A minibinder against an ArsR/SmtB family transcription factor from Sneathiella: mutation notes

The binder covered a patch of the target made from two stretches of helix, the loop between them, and parts of nearby strands. The patch was rich in small residues, with a few greasy side chains and some positive charge. ArsR/SmtB proteins are DNA-binding regulators of transcription. Every structure, contact and change in binding described here was computed by a model; none was measured.

Target sequence: MDTVHIAQTLAELGHQTRLEIFRTLVKAGPAGLSIGDIGSKLGVPASTLGFHIKGLVSVGLISQEKQGRAVICRPELAALTTVIRNLEAECCSEMAVLETEKEEA

The starting binder was an 82-residue minibinder: SATEELQAREDEVSARGLALLRRARRGGLSEGEKREVRREARRLRRRADEIARVPDPEVPIEYFVAELDDWLVGIEDELERQ

Three parts of the binder met the target. On helix 1, Q7 packed on the target's S47, D11 hydrogen-bonded to S47 and to the backbone of A46 and S47, and L18 packed on S40. In a loop, P60 rested on G50 and F51. Helix 3 did the most. Its Y63 packed on I35, G50, I53, K54 and Q64 and hydrogen-bonded to Q64, while A66 lay on I35 and V71, and E67 on I35. D69 formed a salt bridge with the target's R69, D70 hydrogen-bonded to S34 and to the backbone of G36, and W71 covered G36, G39 and S40, with a hydrogen bond to the backbone of G36. On helix 2, R45 sat close to the target's R69, a pairing of like charges.

Step 1 combined D11E on helix 1 with P60L in the loop. D11 held the A46–S47 stretch of the target through hydrogen bonds, and P60 packed on G50 and F51. The double mutant was far less likely to bind, by the model, so the running best stayed as it was. The model gave no trustworthy placement for the new side chains. Glutamate keeps the negative charge but is longer, which may not have suited the site; the pair cannot say which mutation did the harm.

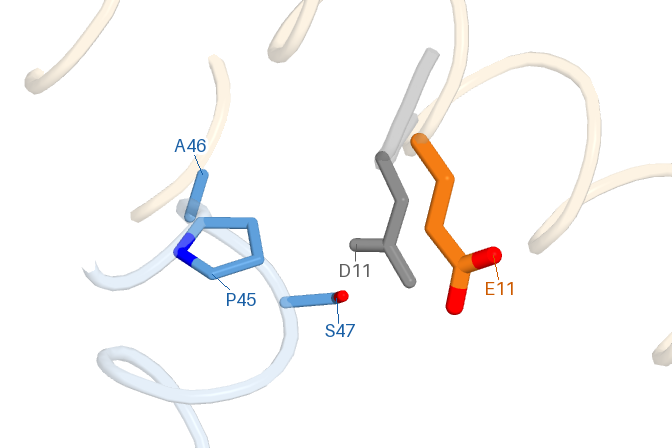
D11E near the target's P45, A46 and S47, with the old side chain in gray, the new one in orange and the target's residues in blue. The close-ups each come from a single predicted structure, whose polar contacts are dashed; some don't hold up in repeat predictions, and the text doesn't count them.

Step 2 brought together L18F, R25Y and Y63Q. L18 packed on the target's S40, R25 had no steady contact, and Y63 was the broad aromatic contact on helix 3. By the model, this variant was far less likely to bind than the running best, and it was dropped. No reliable contacts could be read for it. One plausible cause is that glutamine, though able to hydrogen-bond, has no ring to cover what Y63 covered, but the three changes were not separated.

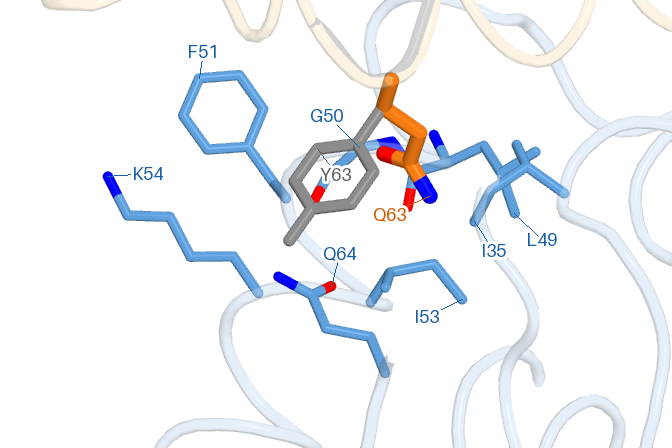
Y63Q laid onto the earlier design's pose, with the target's I35, L49, G50, F51, I53, K54 and Q64.

Step 3 paired S14G on helix 1 with W71Y on helix 3. S14 made only slight contact with the target's A46, whereas W71 packed on G36, G39 and S40 and hydrogen-bonded to the backbone of G36. The model rated the pair more likely to bind, and both mutations were carried forward into the running best. G14 still grazed A46. Y71 kept only its packing on G36, while the binder's E67 now also packed on A46. The contacts don't explain the gain, since position 71 lost more than it won, and the credit stays shared.

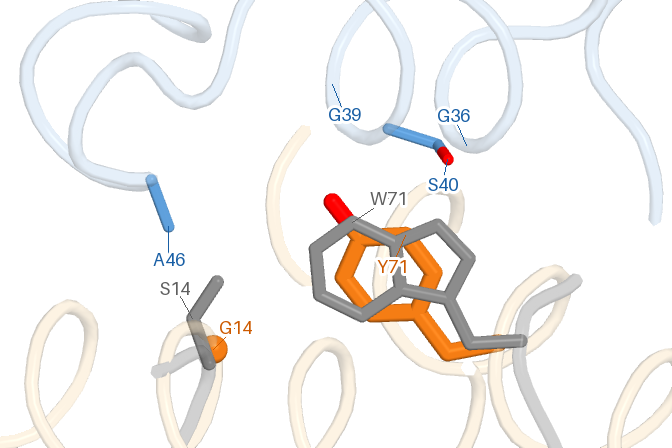
W71Y and S14G, with the target's G36, G39, S40 and A46.

Step 4 tried L18T, P60Y and Y71T together. L18 packed on the target's S40, P60 on G50, F51 and now K54, and the newly installed Y71 on G36. Binding became far less likely, by the model, and the running best was kept. The new side chains had no dependable placement. Threonine at 71 gives up the aromatic ring beside G36, which may have contributed, though any of the three could have been at fault.

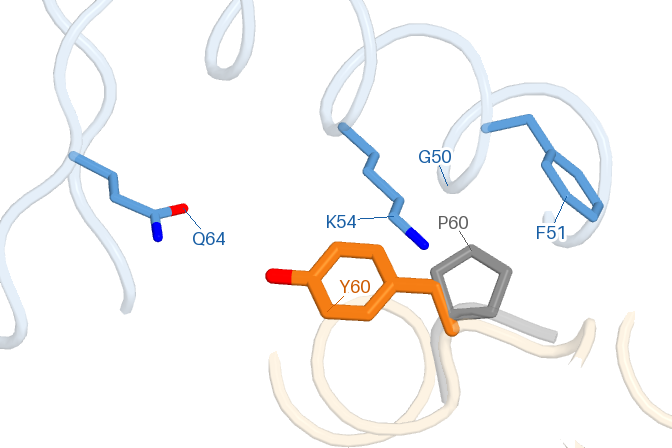
P60Y laid onto the earlier design's pose, with the target's G50, F51, K54 and Q64.

Step 5 joined P60S to D70H. P60 still packed on G50, F51 and K54. D70 packed on the target's G36 and hydrogen-bonded to S34 and to the backbone of I35 and G36. The result was a variant far less likely to bind, by the model, and neither mutation was kept. Its contacts could not be read with confidence. Histidine lacks aspartate's negative charge, so it was perhaps a poor stand-in for D70's hydrogen bonding, but P60S was changed at the same time.

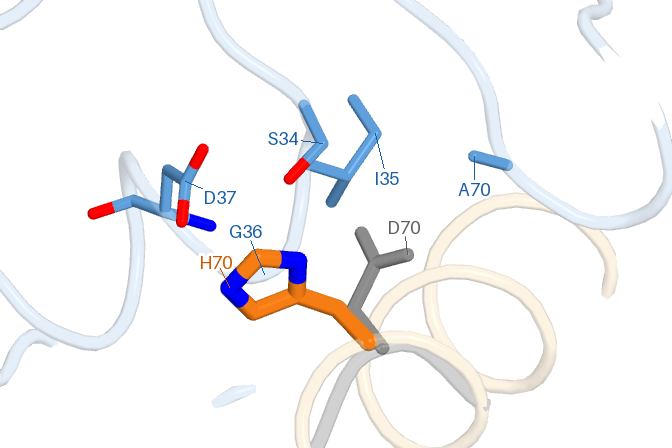
D70H laid onto the earlier design's pose, with the target's S34, I35, G36, D37 and A70.

Step 6 changed three contact residues at once: D11R, Y63H and D70Y. D11 hydrogen-bonded to S47 and to the backbone of A46 and S47 and also packed on P45. Y63 covered I35, G50, I53, K54 and Q64, and D70 held S34 and the backbone of I35 and G36. By the model, the triple mutant was far less likely to bind, and the running best was unchanged. No firm pose emerged. Arginine reverses the charge at 11, a likely problem where an aspartate had been bonded, though the other two positions were also disturbed.

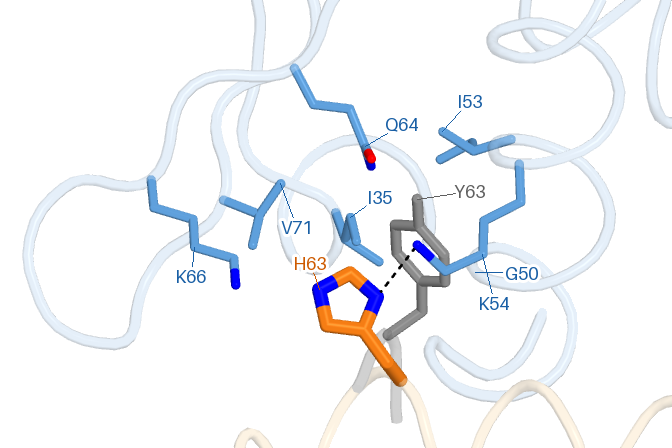
Y63H, with the target's I35, G50, I53, K54, Q64, K66 and V71.

Step 7 made D11E on its own. The aspartate was still bonded to S47 and to the backbone of A46 and S47, with packing on P45. This single mutation left the binder far less likely to bind, by the model, so D11 was retained. The glutamate's contacts were not reliably predicted. Since the charge was the same and only the length differed, the likeliest reading is that the longer side chain did not fit the arrangement the aspartate had.

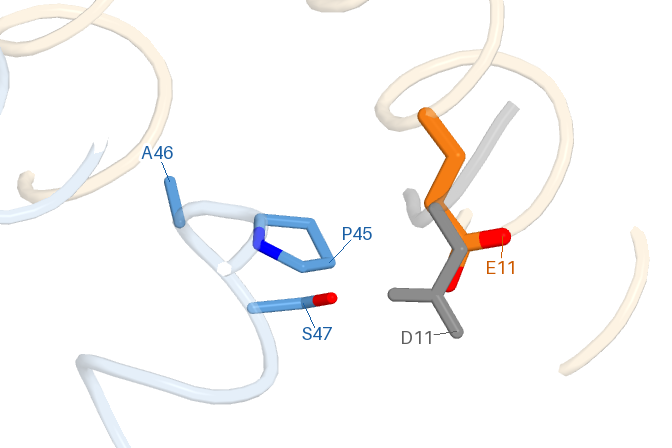
D11E, with the target's P45, A46 and S47.

Step 8 put together D11I, G14V and E58M. D11 was the hydrogen-bonding residue facing the target's A46 and S47, G14 only grazed A46, and E58, in the loop, only grazed F51. The model considered this variant far less likely to bind, and all three changes were discarded. It offered no pose worth interpreting. Isoleucine's side chain cannot hydrogen-bond, which would leave the A46–S47 stretch without its partner; the shares of G14V and E58M remain unknown.

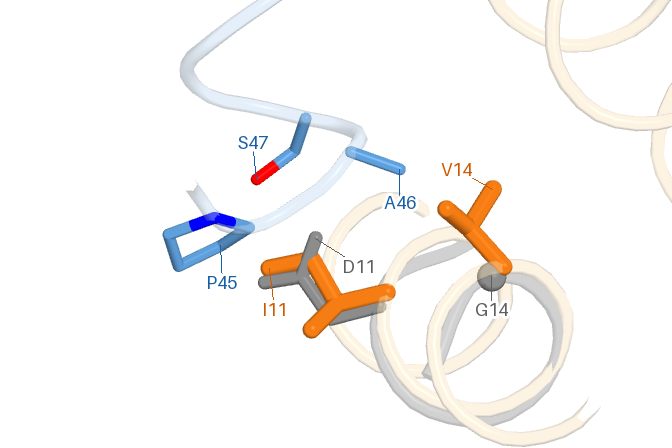
D11I and G14V laid onto the earlier design's pose, with the target's P45, A46 and S47.

Step 9 tested D11T alone, at the same contact with P45, A46 and S47. Threonine is shorter and uncharged but can still hydrogen-bond. Even so, the variant was far less likely to bind, by the model, and the running best kept its aspartate. The threonine's contacts were left uncertain. A hydrogen-bonding group was apparently not enough by itself; the negative charge may have mattered too.

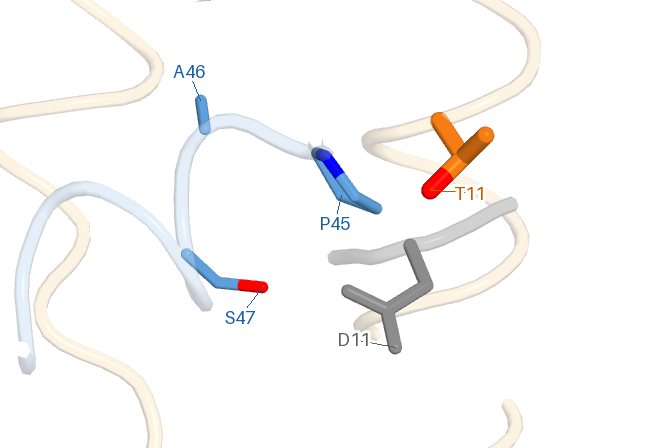
D11T, with the target's P45, A46 and S47.

Step 10 made Y63K alone. The tyrosine packed on I35, G50, I53, K54 and Q64 of the target and hydrogen-bonded to Q64. With lysine there, binding was far less likely, by the model, and Y63 stayed. How the lysine would sit was not resolved. It loses the aromatic ring and brings a positive charge toward the target's own K54, a probable repulsion.

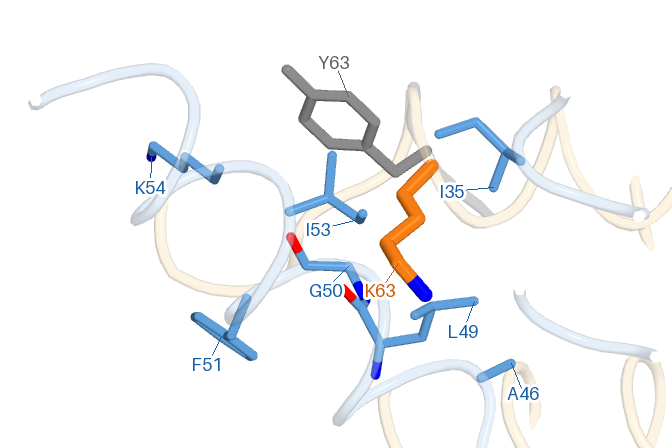
Y63K laid onto the earlier design's pose, with the target's I35, A46, L49, G50, F51, I53 and K54.

Step 11 combined Y63F, E67R and D70E, all on helix 3. Y63 had its broad packing and its hydrogen bond to Q64, E67 packed on I35 and A46, and D70 bonded to S34 and to the backbone of I35 and G36. The model again found the variant far less likely to bind, and nothing was carried forward. The new contacts were not dependable. Phenylalanine keeps the ring, but its side chain cannot form the hydrogen bond to Q64, which might have cost something; the changes at 67 and 70 cloud the reading.

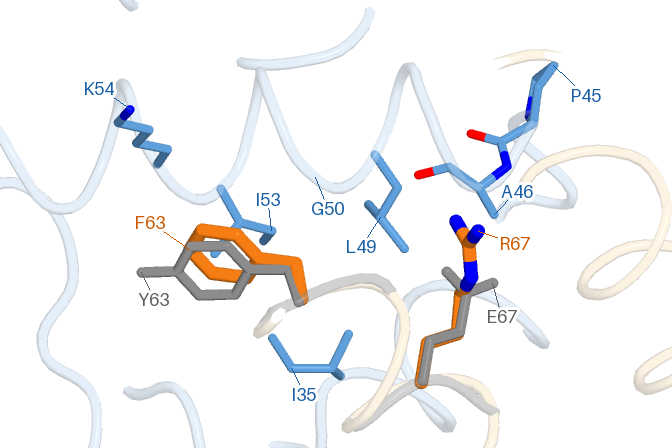
Y63F and E67R laid onto the earlier design's pose, with the target's I35, P45, A46, L49, G50, I53 and K54.

Step 12 changed one residue, E67L. The glutamate lay against two nonpolar target residues, I35 and A46. By the model, the mutant was more likely to bind, and E67L joined the running best. L67 packed on the same I35 and A46, and the binder's E10 now packed on S47. The probable reason is polarity: a greasy side chain suits these neighbors better than a charged one.

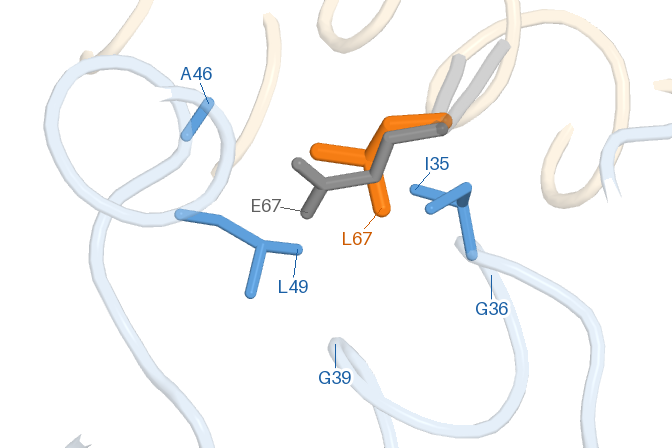
E67L, with the target's I35, G36, G39, A46 and L49.

Step 13 brought E58N, A66K and Y71F. E58 had slight contact with the target's F51, A66 packed on I35 and V71, and Y71 packed on G36. The triple mutant was far less likely to bind, by the model, and the running best stood. Its side chains could not be placed reliably. Lysine would put a long, charged chain where a small alanine had lain against nonpolar residues, a likely difficulty, although it was not tested alone.

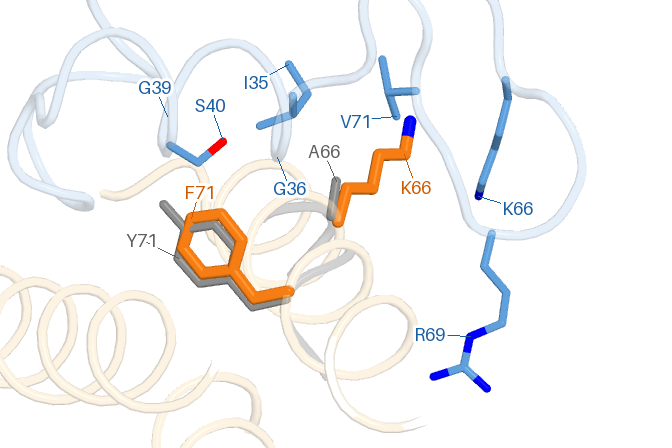
Y71F and A66K laid onto the earlier design's pose, with the target's I35, G36, G39, S40, K66, R69 and V71.

Step 14 combined Q7N, R25K and R45A. Q7 packed on the target's S47, R25 grazed S40, and R45 sat near R69, positive beside positive. The model judged the variant about as likely to bind as the running best, which was therefore left alone. N7 still packed on S47, while K25 and A45 had no steady contact. D11 regained packing on P45, and E10 lost its packing on S47. Removing the like charge at 45 might have been expected to help, but no net benefit appeared.

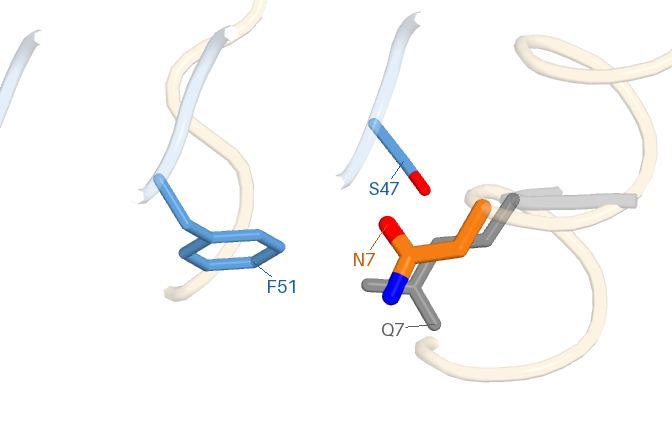
Q7N, with the target's S47 and F51.

Step 15 joined D11I, L18M and E58A. D11 hydrogen-bonded to S47 and to the backbone of A46 and S47, L18 packed on S40, and E58 touched F51 only lightly. Once more the variant was far less likely to bind, by the model, and the running best was retained. No settled contacts could be described. The lost hydrogen-bonding ability at 11 is again a reasonable suspect, but L18M and E58A were present as well.

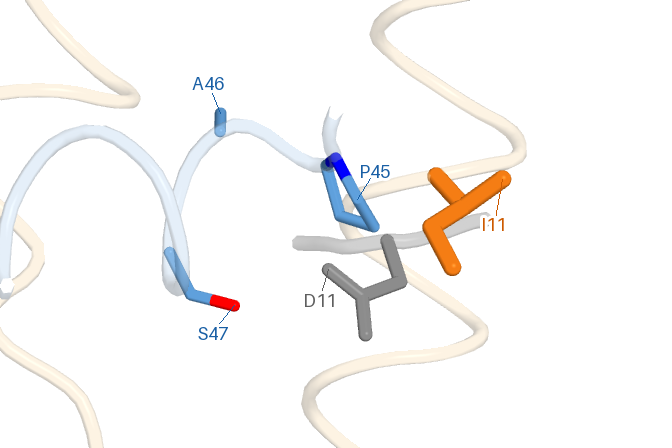
D11I, with the target's P45, A46 and S47.

Step 16 tried Q7D, D11G and F64Y. Q7 packed on the target's S47, D11 bonded to that same serine and to the backbone of A46 and S47, and F64 packed on A46. Binding was far less likely with these changes, by the model, and none was kept. The predicted pose was too uncertain to read. Glycine has no side chain with which to replace D11's hydrogen bonds, a plausible cause, though not an isolated one.

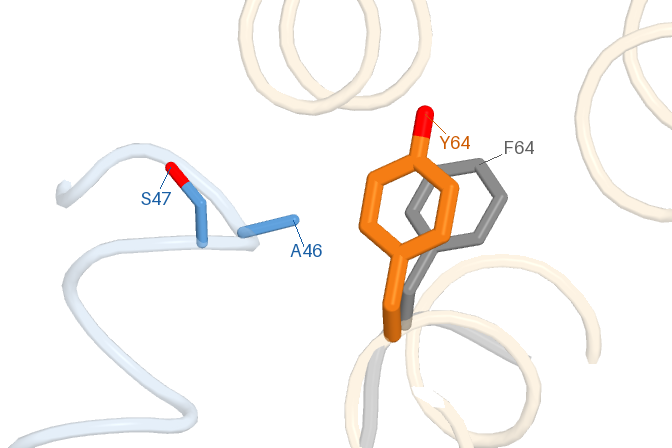
F64Y, with the target's A46 and S47.

Step 17 combined R45K, D69A and D70M. R45 lay close to the target's R69, D69 formed a salt bridge with that arginine, and D70 bonded to S34 and to the backbone of G36. The model made this variant far less likely to bind, so the running best did not change. No new contacts could be trusted. Methionine is uncharged and poorly suited to replacing D70's hydrogen bonds, which may explain part of the loss; the three effects cannot be divided.

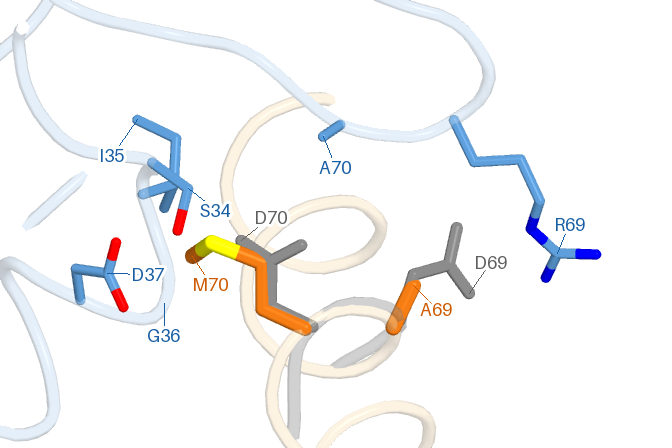
D70M and D69A laid onto the earlier design's pose, with the target's S34, I35, G36, D37, R69 and A70.

Step 18 paired Q7N with L67Y. Q7 packed on the target's S47, and L67 on I35 and A46. The variant came out about as likely to bind, by the model, and was not carried forward. N7 kept its place on S47. Y67 reached further, packing on I35, P45, A46 and L49 and hydrogen-bonding to the backbone of V44. V59 gained packing on G50 and F51, and the backbone of E58 bonded to K54. Against that, E10 lost S47, P60 lost G50, and R22 lost a hydrogen bond to the backbone of S40. The gains and losses perhaps offset each other.

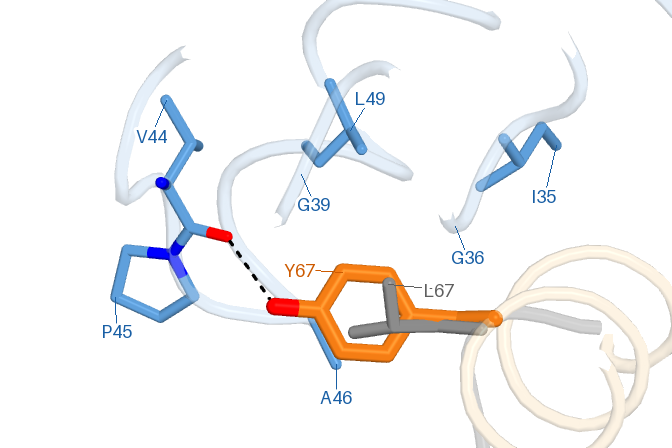
L67Y, with the target's I35, G36, G39, V44, P45, A46 and L49.

Step 19 combined E10M, R47M and D69G. E10 packed on the target's S47, R47 had no steady contact, and D69 formed the salt bridge with R69. The model found the triple mutant more likely to bind, and all three mutations entered the running best. M10 still packed on S47 and M47 still had no steady contact. G69 gave up the salt bridge, and A66 no longer packed on V71. The contacts don't account for the improvement, and the three mutations share it.

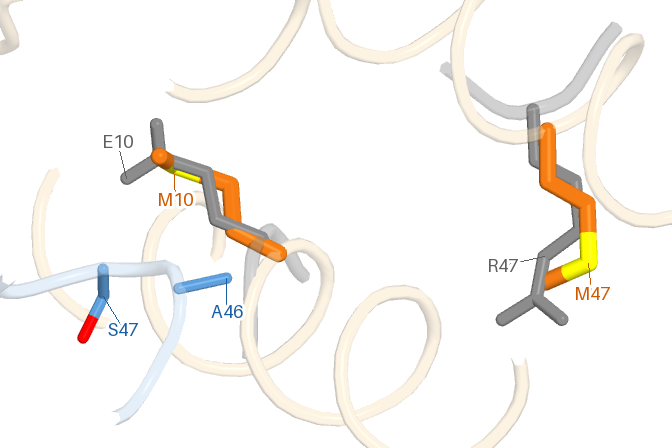
E10M and R47M, with the target's A46 and S47.

The running best after step 19 was the best design overall. It carried S14G, W71Y, E67L, E10M, R47M and D69G, and was far more likely to bind than the starting design, by the model, with a confidently predicted interface. Whether it binds in reality is unknown.

Final design: SATEELQARMDEVGARGLALLRRARRGGLSEGEKREVRREARRLRRMADEIARVPDPEVPIEYFVALLGDYLVGIEDELERQ

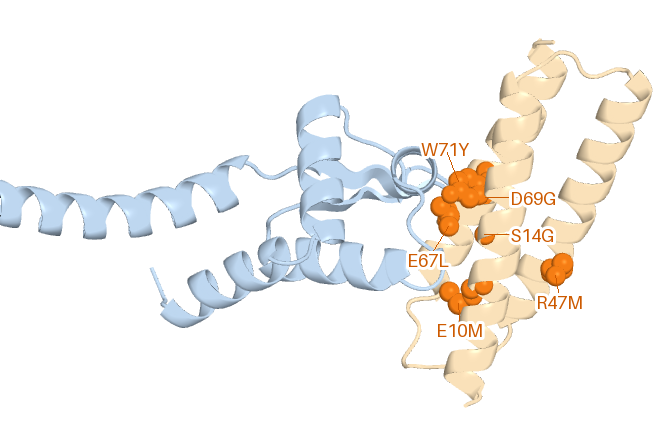
The whole final complex, with the target in pale blue, the binder in pale orange, and the side chains that differ from the start as orange spheres.

Taken together, the predictions favored a binder with a few exacting positions and some tolerant ones. Position 11 needed aspartate to hold the target's A46–S47 stretch. Glutamate and threonine each failed there alone, so neither charge nor hydrogen-bonding ability was sufficient. Position 63 favored tyrosine, a ring with a hydroxyl, over I35, G50, I53, K54 and Q64. Lysine failed there alone; glutamine, histidine and phenylalanine failed only in company, so the case against them is weaker. D70, bonded to S34 and the backbone of G36, also looked worth keeping, though its replacements were never tested singly.

Position 67 favored a nonpolar side chain against I35 and A46. Leucine improved on glutamate by itself, and tyrosine, tried with Q7N, was about as good as leucine. At 71, tyrosine was part of a gain over tryptophan, while threonine and phenylalanine appeared only in variants that fared far worse. L18, P60, F64 and A66 are best kept for now, since every variant that changed them did far worse, always alongside other mutations. Position 7 accepted asparagine in place of glutamine against S47, without benefit.

The salt bridge from D69 to the target's R69 did not seem essential, because the best design lacked it, and removing the like charge at 45 brought no visible gain. The predictions advise against lengthening or neutralizing D11, placing a positive charge at 63, or leaving a charged side chain at 67 against the target's nonpolar surface.